# Side-chain substitutions in a minibinder against a bacterial short-chain dehydrogenase

The target was a bacterial short-chain dehydrogenase: MKRLQLHNQWVLLTGASAGLGQEMARQLAFEHKANLIIVARRAEKLELLKAMLEKEAGVQVRVIAADLSIPADVERVLDQSLAGGQLYGAILNAGLTFFGRHTDLPWDHFNAMLQTNVVSVLRMTSRLVQHFESSGKEGGVMVVSSMAALYPVPYQAAYSATKAFLLSFANALSHELQNKQFSITAYTPAGIATEMTEGEAFHGLKSWLMPVQQAAKEGLQAFITRKHSYIPGVLNRLGSKFMHLLPKRFVAGQMGKIYYKALLQSEAAAKKP

The starting minibinder was: MKEIKVFVNLFLLKAFGGEEIIQAYLDSDDEDDDESDRITRRLLREHGGNPRDAFIAVLRLLRRR

Structure prediction before any mutation:
């Protein structure tokens, strides 16, 4: 199957203001010379990113400030992105997370997580599929899930469930496509090293986590080569296959033990006078 | 059995751990820890954030069984 041809093409990218999304925006612009529609809640961060990419990579960038937990904002992003018929691809990366006891998750935060992680992605993917299937145009969509989708994750029960929803949805939908020049990729990143706070501690631990540049590079290559599903990192892929041989109950139990140690520290800090 | 738990712990810390999660695991002195937690922490400290070497070390432990 023909690779995605991103040069001079318009790519929608949600969650673009920080982390993996910001690095993907950078690589799309510098390495692939794609034009970008970047989406996040805060216009200020997006305008700074736009200015840098336009000046230094020479691509065109459009900013859409939107809260994807709000259905009207999701429709507005789609309407503006599809206007003019030039949209080539989309990377649906925006998401909310929560770490802690489920009973400590306020309903309004849980609802925002459901709307952002699930409903917005469902709606965007559905409208994009309708557009590409009806037009026959070349393109692609990447849905950013998480390795948390693969197992029940204690203290991230809601988050892992939303990512499991996305993974199942994207994989199933990719097999429904009739347009052979349009693809859906489910991208399943692991723990990513981001800019660390000031401090020394992590002499070895920064190398333990995947650098954000590598996560973005591997994600974009999976998207460009039209992979159906992709886990970045050889050790992550091989280890995931081994973990699949183990009962999910056992894996969840071990994860819970590990996360519980961080939970106790978080709870102790919250109770400081 | 403990070697399988060590492998699982290392993988979960690599794939699901963030800096905060890994540091909390390393800093904990939980009396509920078993030998697999002690070995996991030792391998994390000894191999200096080179996950390949840590996994090789646990595979060597498995082969002794």
């Amino acid at each position: 199957m023909k690779r995605l041809q991103l040069h001079n093409q318009w790519v929608l990218l949600t969650g673009a203001s920080a982390g993996l999304g910001q690095e993907m925006a950078r690589q799309l612009a510098f390495e692939h010379k794609a034009n970008l529609i970047i989406v996040a809640r805060r216009a200020e961060k997006l305008e700074l990113l736009k200015a840098m990419l336009e000046k230094e990579a020479g691509v065109q960038v459009r900013v859409i400030a939107a809260d994807l937990s709000i259905p009207a904002d999701v429709e507005r992003v789609l309407d503006q992105s599809l206007a003019g018929g030039q949209l080539y691809g989309a990377i649906l990366n925006a998401g909310l997370t929560f770490f802690g006891r489920h009973t400590d998750l306020p309903w309004d935060h849980f609802n925002a997580m459901l709307q952002t992680n699930v409903v917005s992605v469902l709606r965007m993917t559905s409208r994009l599929v309708q557009h590409f299937e009806s037009s026959g145009k070349e393109g692609g969509v990447m849905v950013v899930s998480s390795m948390a989708a693969l197992y029940p994750v204690p203290y991230q029960a809601a988050y892992s469930a939303t990512k499991a929803f996305l993974l199942s949805f994207a994989n199933a939908l990719s097999h429904e496509l009739q347009n052979k020049q349009f693809s859906i990729t489910a991208y399943t990143p692991a723990g990513i090293a981001t800019e660390m706070t000031e401090g020394e501690a992590f002499h070895g631990l920064k190398s333990w986590l995947m650098p954000v540049q590598q996560a973005a590079k591997e994600g974009l290559q999976a998207f460009i080569t039209r992979k159906h599903s992709y886990i970045p990192g050889v050790l992550n892929r091989l280890g995931s296959k081994f973990m699949h041989l183990l009962p999910k109950r056992f894996v969840a139990g071990q994860m819970g033990k590990i996360y519980y140690k961080a939970l106790l520290q978080s709870e102790a800090a919250a109770k400081k006078p | 059995m403990k070697e399988i738990k060590v492998f699982v712990n290392l993988f979960l810390l690599k794939a699901f751990g963030g800096e905060e999660i890994i540091q909390a695991y390393l800093d904990s002195d939980d009396e509920d820890d078993d030998e697999s937690d002690r070995i996991t922490r030792r391998l994390l400290r000894e191999h200096g954030g080179n996950p390949r070497d840590a996994f090789i070390a646990v595979l060597r432990l498995l082969r002794r069984r």

All structures and outcomes here are computed predictions, untested by experiment.

## Helices 1 and 2 and the adjoining loop

The first candidate changed Glu19 to Ile in binder helix 2 and scored about level with the starting design, which remained the current lead. Isoleucine kept the contact with target Phe202 and traded target Met196 for Leu209, apparently an even exchange.

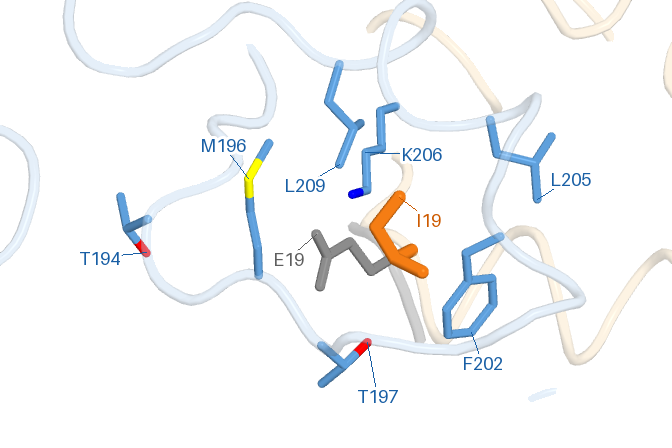
Glu19 to Ile, with the old side chain gray, the new one orange, and target residues including Met196, Phe202 and Leu209 blue. Dashes in these pictures mark polar contacts in a single prediction; a bond that most other predictions lack is treated as absent in the text.

Combining Phe7 to Trp and Leu13 to Ser in helix 1 with Tyr25 to Glu in helix 2 decreased predicted affinity. Tryptophan reached beyond target Phe242 to Gly239 and Met243, and glutamate formed a salt bridge with target Lys261. However, binder positions 13 and 25 both stopped packing against target Ile258, and uncovering that hydrophobic residue may have outweighed the gains.

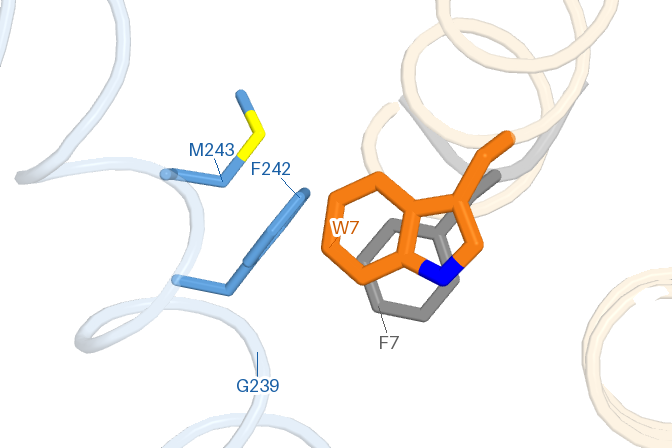
Phe7 to Trp, beside target Gly239, Phe242 and Met243.

With Lys14 to Met in helix 1, the binder was predicted to bind more tightly. Lysine had rested against target Trp208 and Leu235, whereas methionine lay against Leu235 and Asn236. A flexible, uncharged chain probably suited this largely nonpolar patch because it avoided the cost of partly burying a charge. This candidate became the current lead.

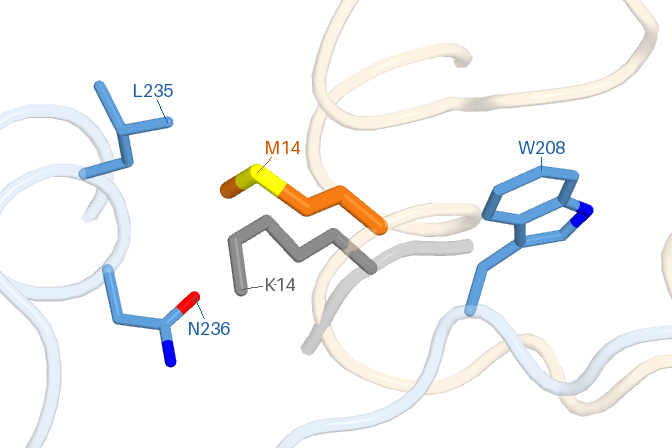
Lys14 to Met, near target Trp208, Leu235 and Asn236.

The next candidate carried Glu20 to Ala in helix 2, plus Ser28 to Val and Asp30 to Thr in the following loop. Predicted affinity increased greatly. Alanine settled against target Phe202, where glutamate had made no lasting contact. Valine, like serine, touched and hydrogen-bonded to target Lys261, but also reached Gln265. Threonine replaced a salt bridge to target Lys261 with a hydrogen bond and leaned on Tyr260, while binder Asp32 and Asp34 engaged target Lys257. Better packing plausibly helped, although no single substitution could be credited. All three joined Met14 in the current lead.

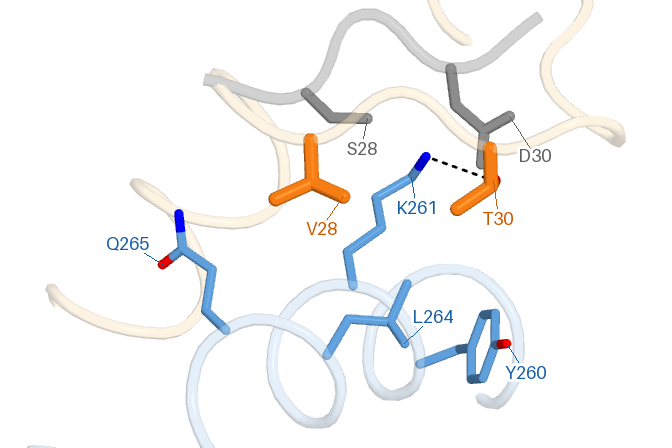
Ser28 to Val and Asp30 to Thr, with target Tyr260, Lys261, Leu264 and Gln265.

## The helix 1 pocket and the surface around target Trp208

Changing Phe11 to Thr in helix 1 was predicted to destabilize the complex. The ring had spanned target Met147, Asn236, Gly239, Ser240 and Met243. Threonine reached only Gly239 and Met243 of that pocket, probably leaving it underfilled.

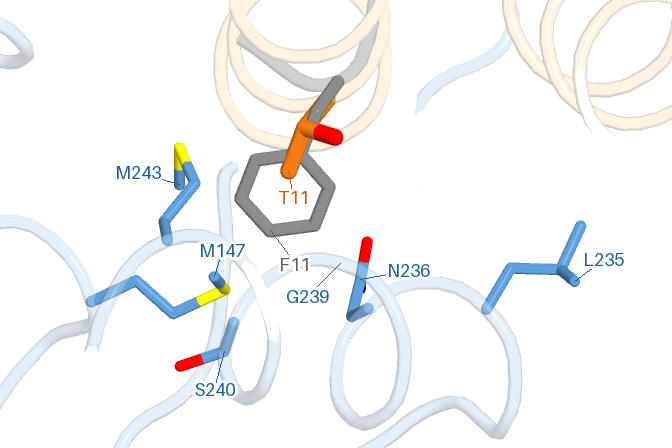
Phe11 to Thr, among target Met147, Asn236, Gly239, Ser240 and Met243.

A candidate with Phe11 to His, Arg41 to Tyr in helix 3 and Gly49 to Ile in a loop scored far below the current lead. Histidine hydrogen-bonded to target Tyr151 but lost Met147 and Ser240. Tyrosine replaced a like-charge encounter with target Lys261 by a hydrogen bond, while binder Thr30 lost its own bond to that lysine. Isoleucine touched target Trp208 without glycine's backbone hydrogen bond. A polar ring in the pocket was one possible cause among several.

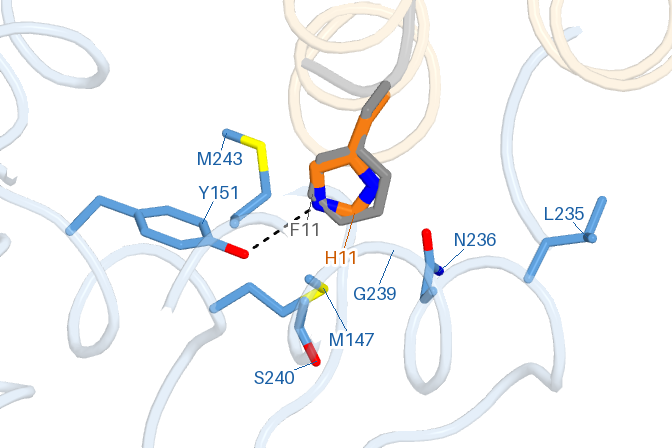
Phe11 to His, with target Met147, Tyr151, Asn236 and Met243.

Gly18 to Met in a loop, Ile21 to Lys in helix 2 and Phe55 to Tyr in helix 4 together lowered predicted affinity sharply. Methionine gained packing against target Leu209, lysine added target Phe99 and Ala262 to the existing Tyr259 contact, and tyrosine stayed on target Leu235. These contacts did not explain the drop, although burying a charge or losing glycine's flexibility could have contributed.

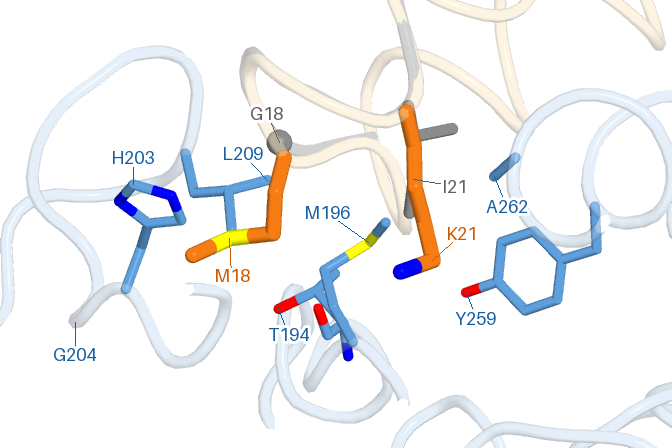
Ile21 to Lys and Gly18 to Met, with target residues including Leu209, Tyr259 and Ala262.

With Asp34 to Glu and Gly48 to Leu in loops, and Asp37 to Glu in helix 3, the binder was predicted to bind much more weakly. Position 34 kept its salt bridge to target Lys257, but position 37 did not. Leucine gained contacts with target Gly204, Leu205, Ser207 and Trp208, where glycine had only grazed Trp208. Meanwhile binder Thr30 lost target Tyr260 and Lys261, suggesting that gains in one loop came at the expense of another.

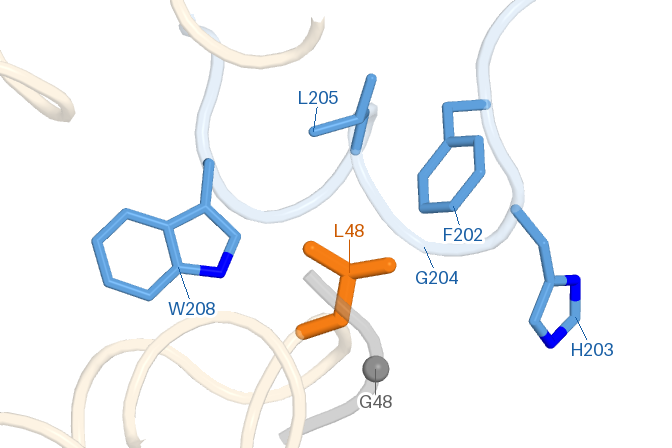
Gly48 to Leu, near target Gly204, Leu205 and Trp208.

Reverting Met14 to Lys, Ala20 to Glu and Val28 to Ser caused a large decrease in predicted affinity. Lysine returned to target Trp208, glutamate lost target Phe202, and serine only brushed target Lys261. Binder Thr30 remained but no longer lay against target Tyr260, so its packing may have depended on the other substitutions.

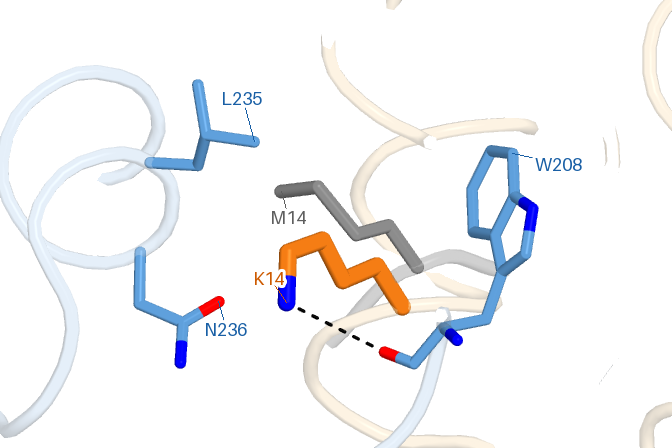
Met14 to Lys, beside target Trp208, Leu235 and Asn236.

## Along the target's C-terminal helices

Ile21 to Val, Val28 to Ser and, in helix 4, Ile56 to Arg were together predicted to destabilize the complex strongly. Binder Val21 kept target Tyr259 and added Ala262, and arginine retained target Leu235, though it placed a charge beside that leucine. Serine gave up target Gln265, and binder Thr30 again lost target Tyr260, consistent with Val28 helping to seat the loop.

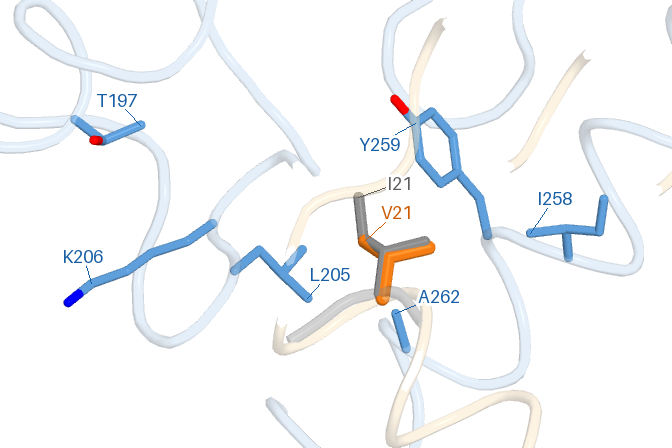
Ile21 to Val, near target Ile258, Tyr259 and Ala262.

Glu19 to Pro, Asp29 to Glu in the loop and Asp37 to Thr left predicted affinity essentially unchanged, and the current lead was kept. Proline held target Phe202 and added Trp208, while position 29 stayed at the fringe of target Lys261. Threonine gave up the salt bridge to target Lys257, suggesting that this bridge was dispensable or its loss was offset.

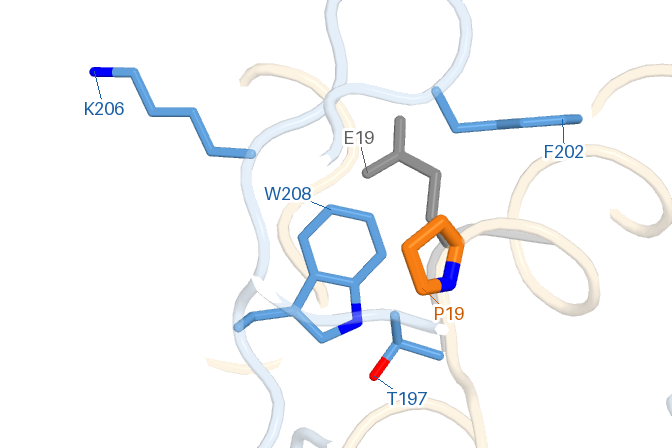
Glu19 to Pro, with target Thr197, Phe202, Lys206 and Trp208.

The combination of Phe11 to Val, Leu12 to Thr and Thr30 to Tyr scored far below the current lead. Valine reached only target Gly239 and Met243, as threonine had at that position. Its helix 1 neighbor Thr12 kept target Met255 and Ile258 but lost Met243 and Gln254. Tyrosine retained target Tyr260 without the hydrogen bond to Lys261. Shrinking adjacent hydrophobic side chains probably hollowed out the interface.

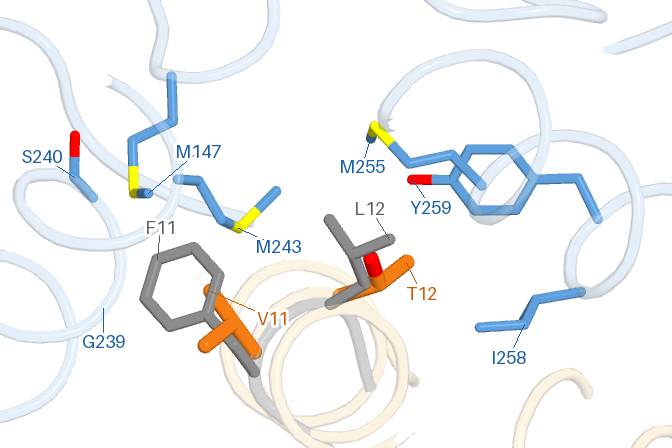
Phe11 to Val and Leu12 to Thr, among target Met147, Met243, Met255 and Ile258.

When Asn9 to Asp in helix 1 accompanied Val28 to Asp and Thr30 to Asp, predicted affinity fell steeply. Position 9 kept its hydrogen bond to target Gln254, and binder Asp28 formed a salt bridge with target Lys261. Yet position 30 lost steady contact, and binder Asp32 let go of target Lys257. Extra negative charge may have distorted an already acidic loop.

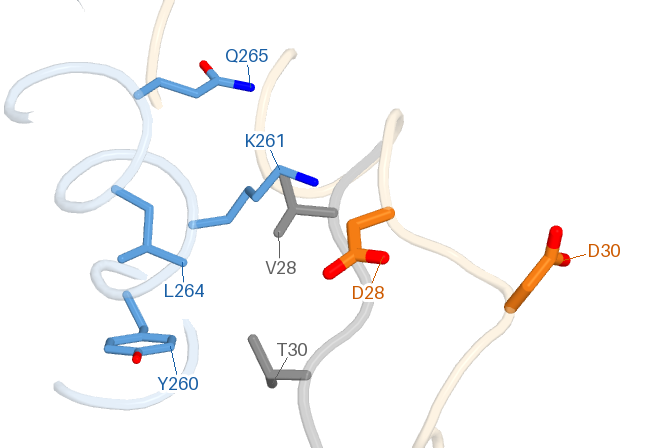
Val28 to Asp and Thr30 to Asp, beside target Tyr260, Lys261, Leu264 and Gln265.

A candidate bearing Lys5 to Asn in helix 1, Leu12 to Ser and Val28 to Trp was predicted to bind far more weakly. Asparagine preserved contacts with target Phe250 and Gln254, and tryptophan added target Leu264 but lost the backbone hydrogen bond to Lys261. Serine scarcely reached target Met243, Met255 and Ile258, making leucine's removal a likely, though not isolated, cause.

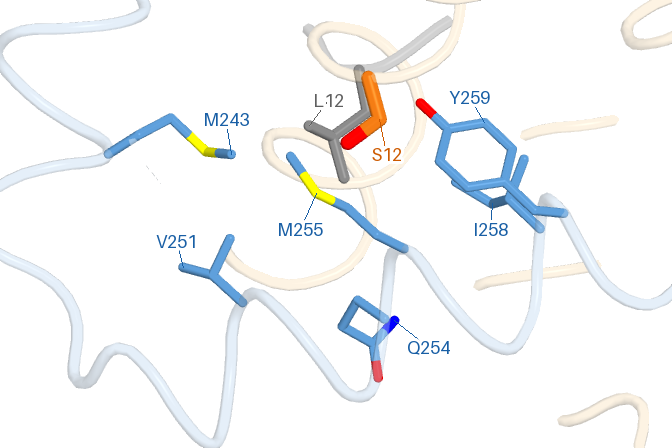
Leu12 to Ser, with target Met243, Gln254, Met255 and Ile258.

The single loop substitution Asp33 to Gln greatly decreased predicted affinity. Aspartate had formed a salt bridge with target Lys261, whereas neutral glutamine found no stable partner. Binder Tyr25 also lost its packing against that lysine, and Val28 its backbone hydrogen bond, suggesting that the charge pair organized its surroundings.

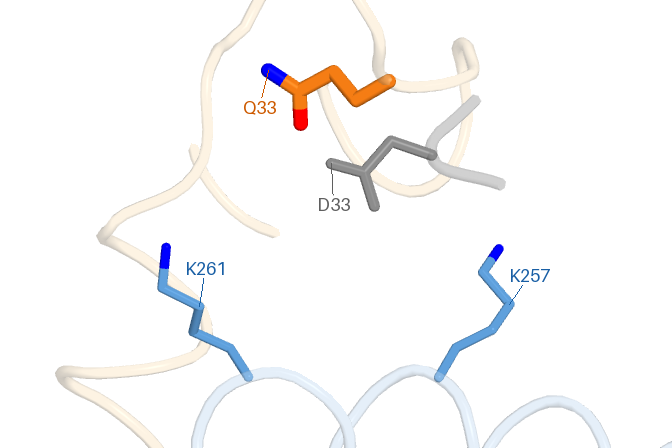
Asp33 to Gln, near target Lys257 and Lys261.

## Helix 2 beside target Phe202

Ala20 to Trp, together with the loop substitutions Asp34 to Tyr and Asn50 to Val, was predicted to destabilize the complex greatly. Tryptophan left target Phe202 for Phe99, Ala262 and Ser266. Tyrosine touched target Lys257 but could not keep the salt bridge, and valine stayed on target Trp208. Either the added bulk at position 20 or the lost charge pair could have been responsible.

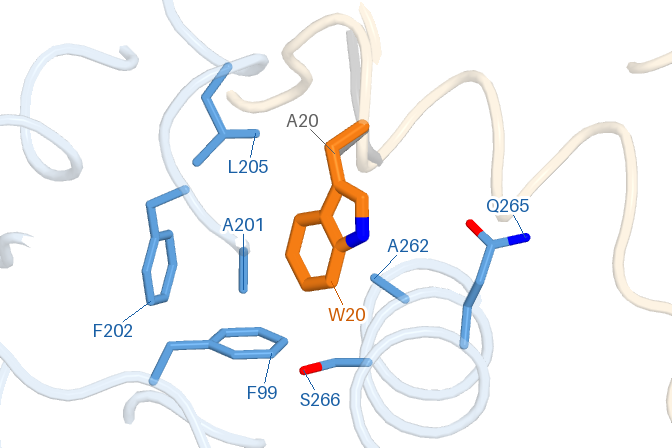
Ala20 to Trp, with target Phe99, Phe202, Ala262 and Ser266.

On its own, Glu19 to Pro scored about the same as the current lead and was not adopted. Proline kept target Phe202 and added Leu205 and Ser207, while binder Gly49 lost its backbone hydrogen bond to target Trp208. As with isoleucine, the position appeared tolerant.

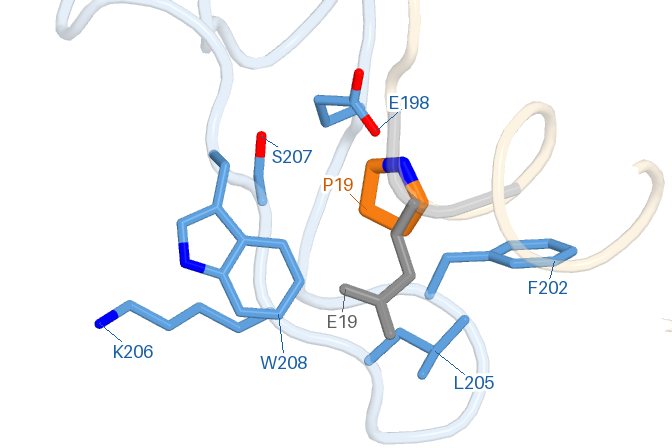
Glu19 to Pro, beside target Phe202, Leu205, Ser207 and Trp208.

## The whole interface

The best design carried Lys14 to Met, Glu20 to Ala, Ser28 to Val and Asp30 to Thr. It scored far above the starting design, and its interface was predicted with confidence.

Its sequence was: MKEIKVFVNLFLLMAFGGEAIIQAYLDVDTEDDDESDRITRRLLREHGGNPRDAFIAVLRLLRRR

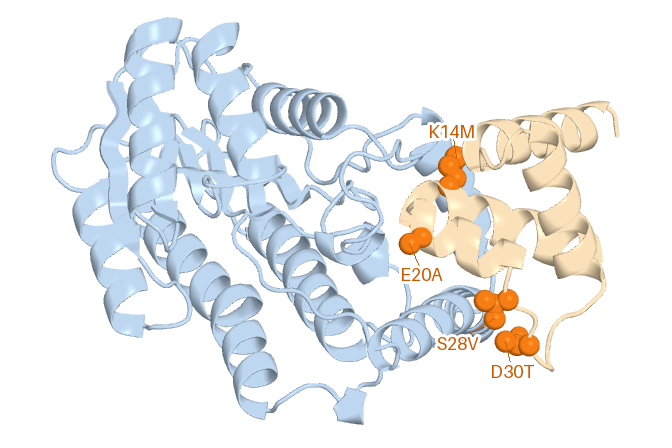
The final complex, with the target pale blue, the binder pale orange and the side chains that differ from the start as orange spheres.

The predictions favored large hydrophobic side chains on binder helix 1. Phe11 filled the pocket between target Met147 and Met243, Leu12 and Leu13 covered target Ile258, and uncharged Met14 suited target Leu235. Single substitutions supported the choices at positions 11 and 14, while the evidence for 12 and 13 came from combinations.

In the loop after helix 2, the predictions favored a negative charge at binder position 33, paired with target Lys261. They also favored compact, uncharged Val28 and Thr30, as a group with Ala20 against target Phe202. Binder position 19 accepted glutamate, isoleucine or proline.

The changes to avoid, by these predictions, were small or polar residues on the hydrophobic face of helix 1, neutralizing binder Asp33, and probably crowding more acids into its loop. Replacing binder Gly18, Gly48 or Gly49 with bulky residues also accompanied large predicted losses, although none was tested alone.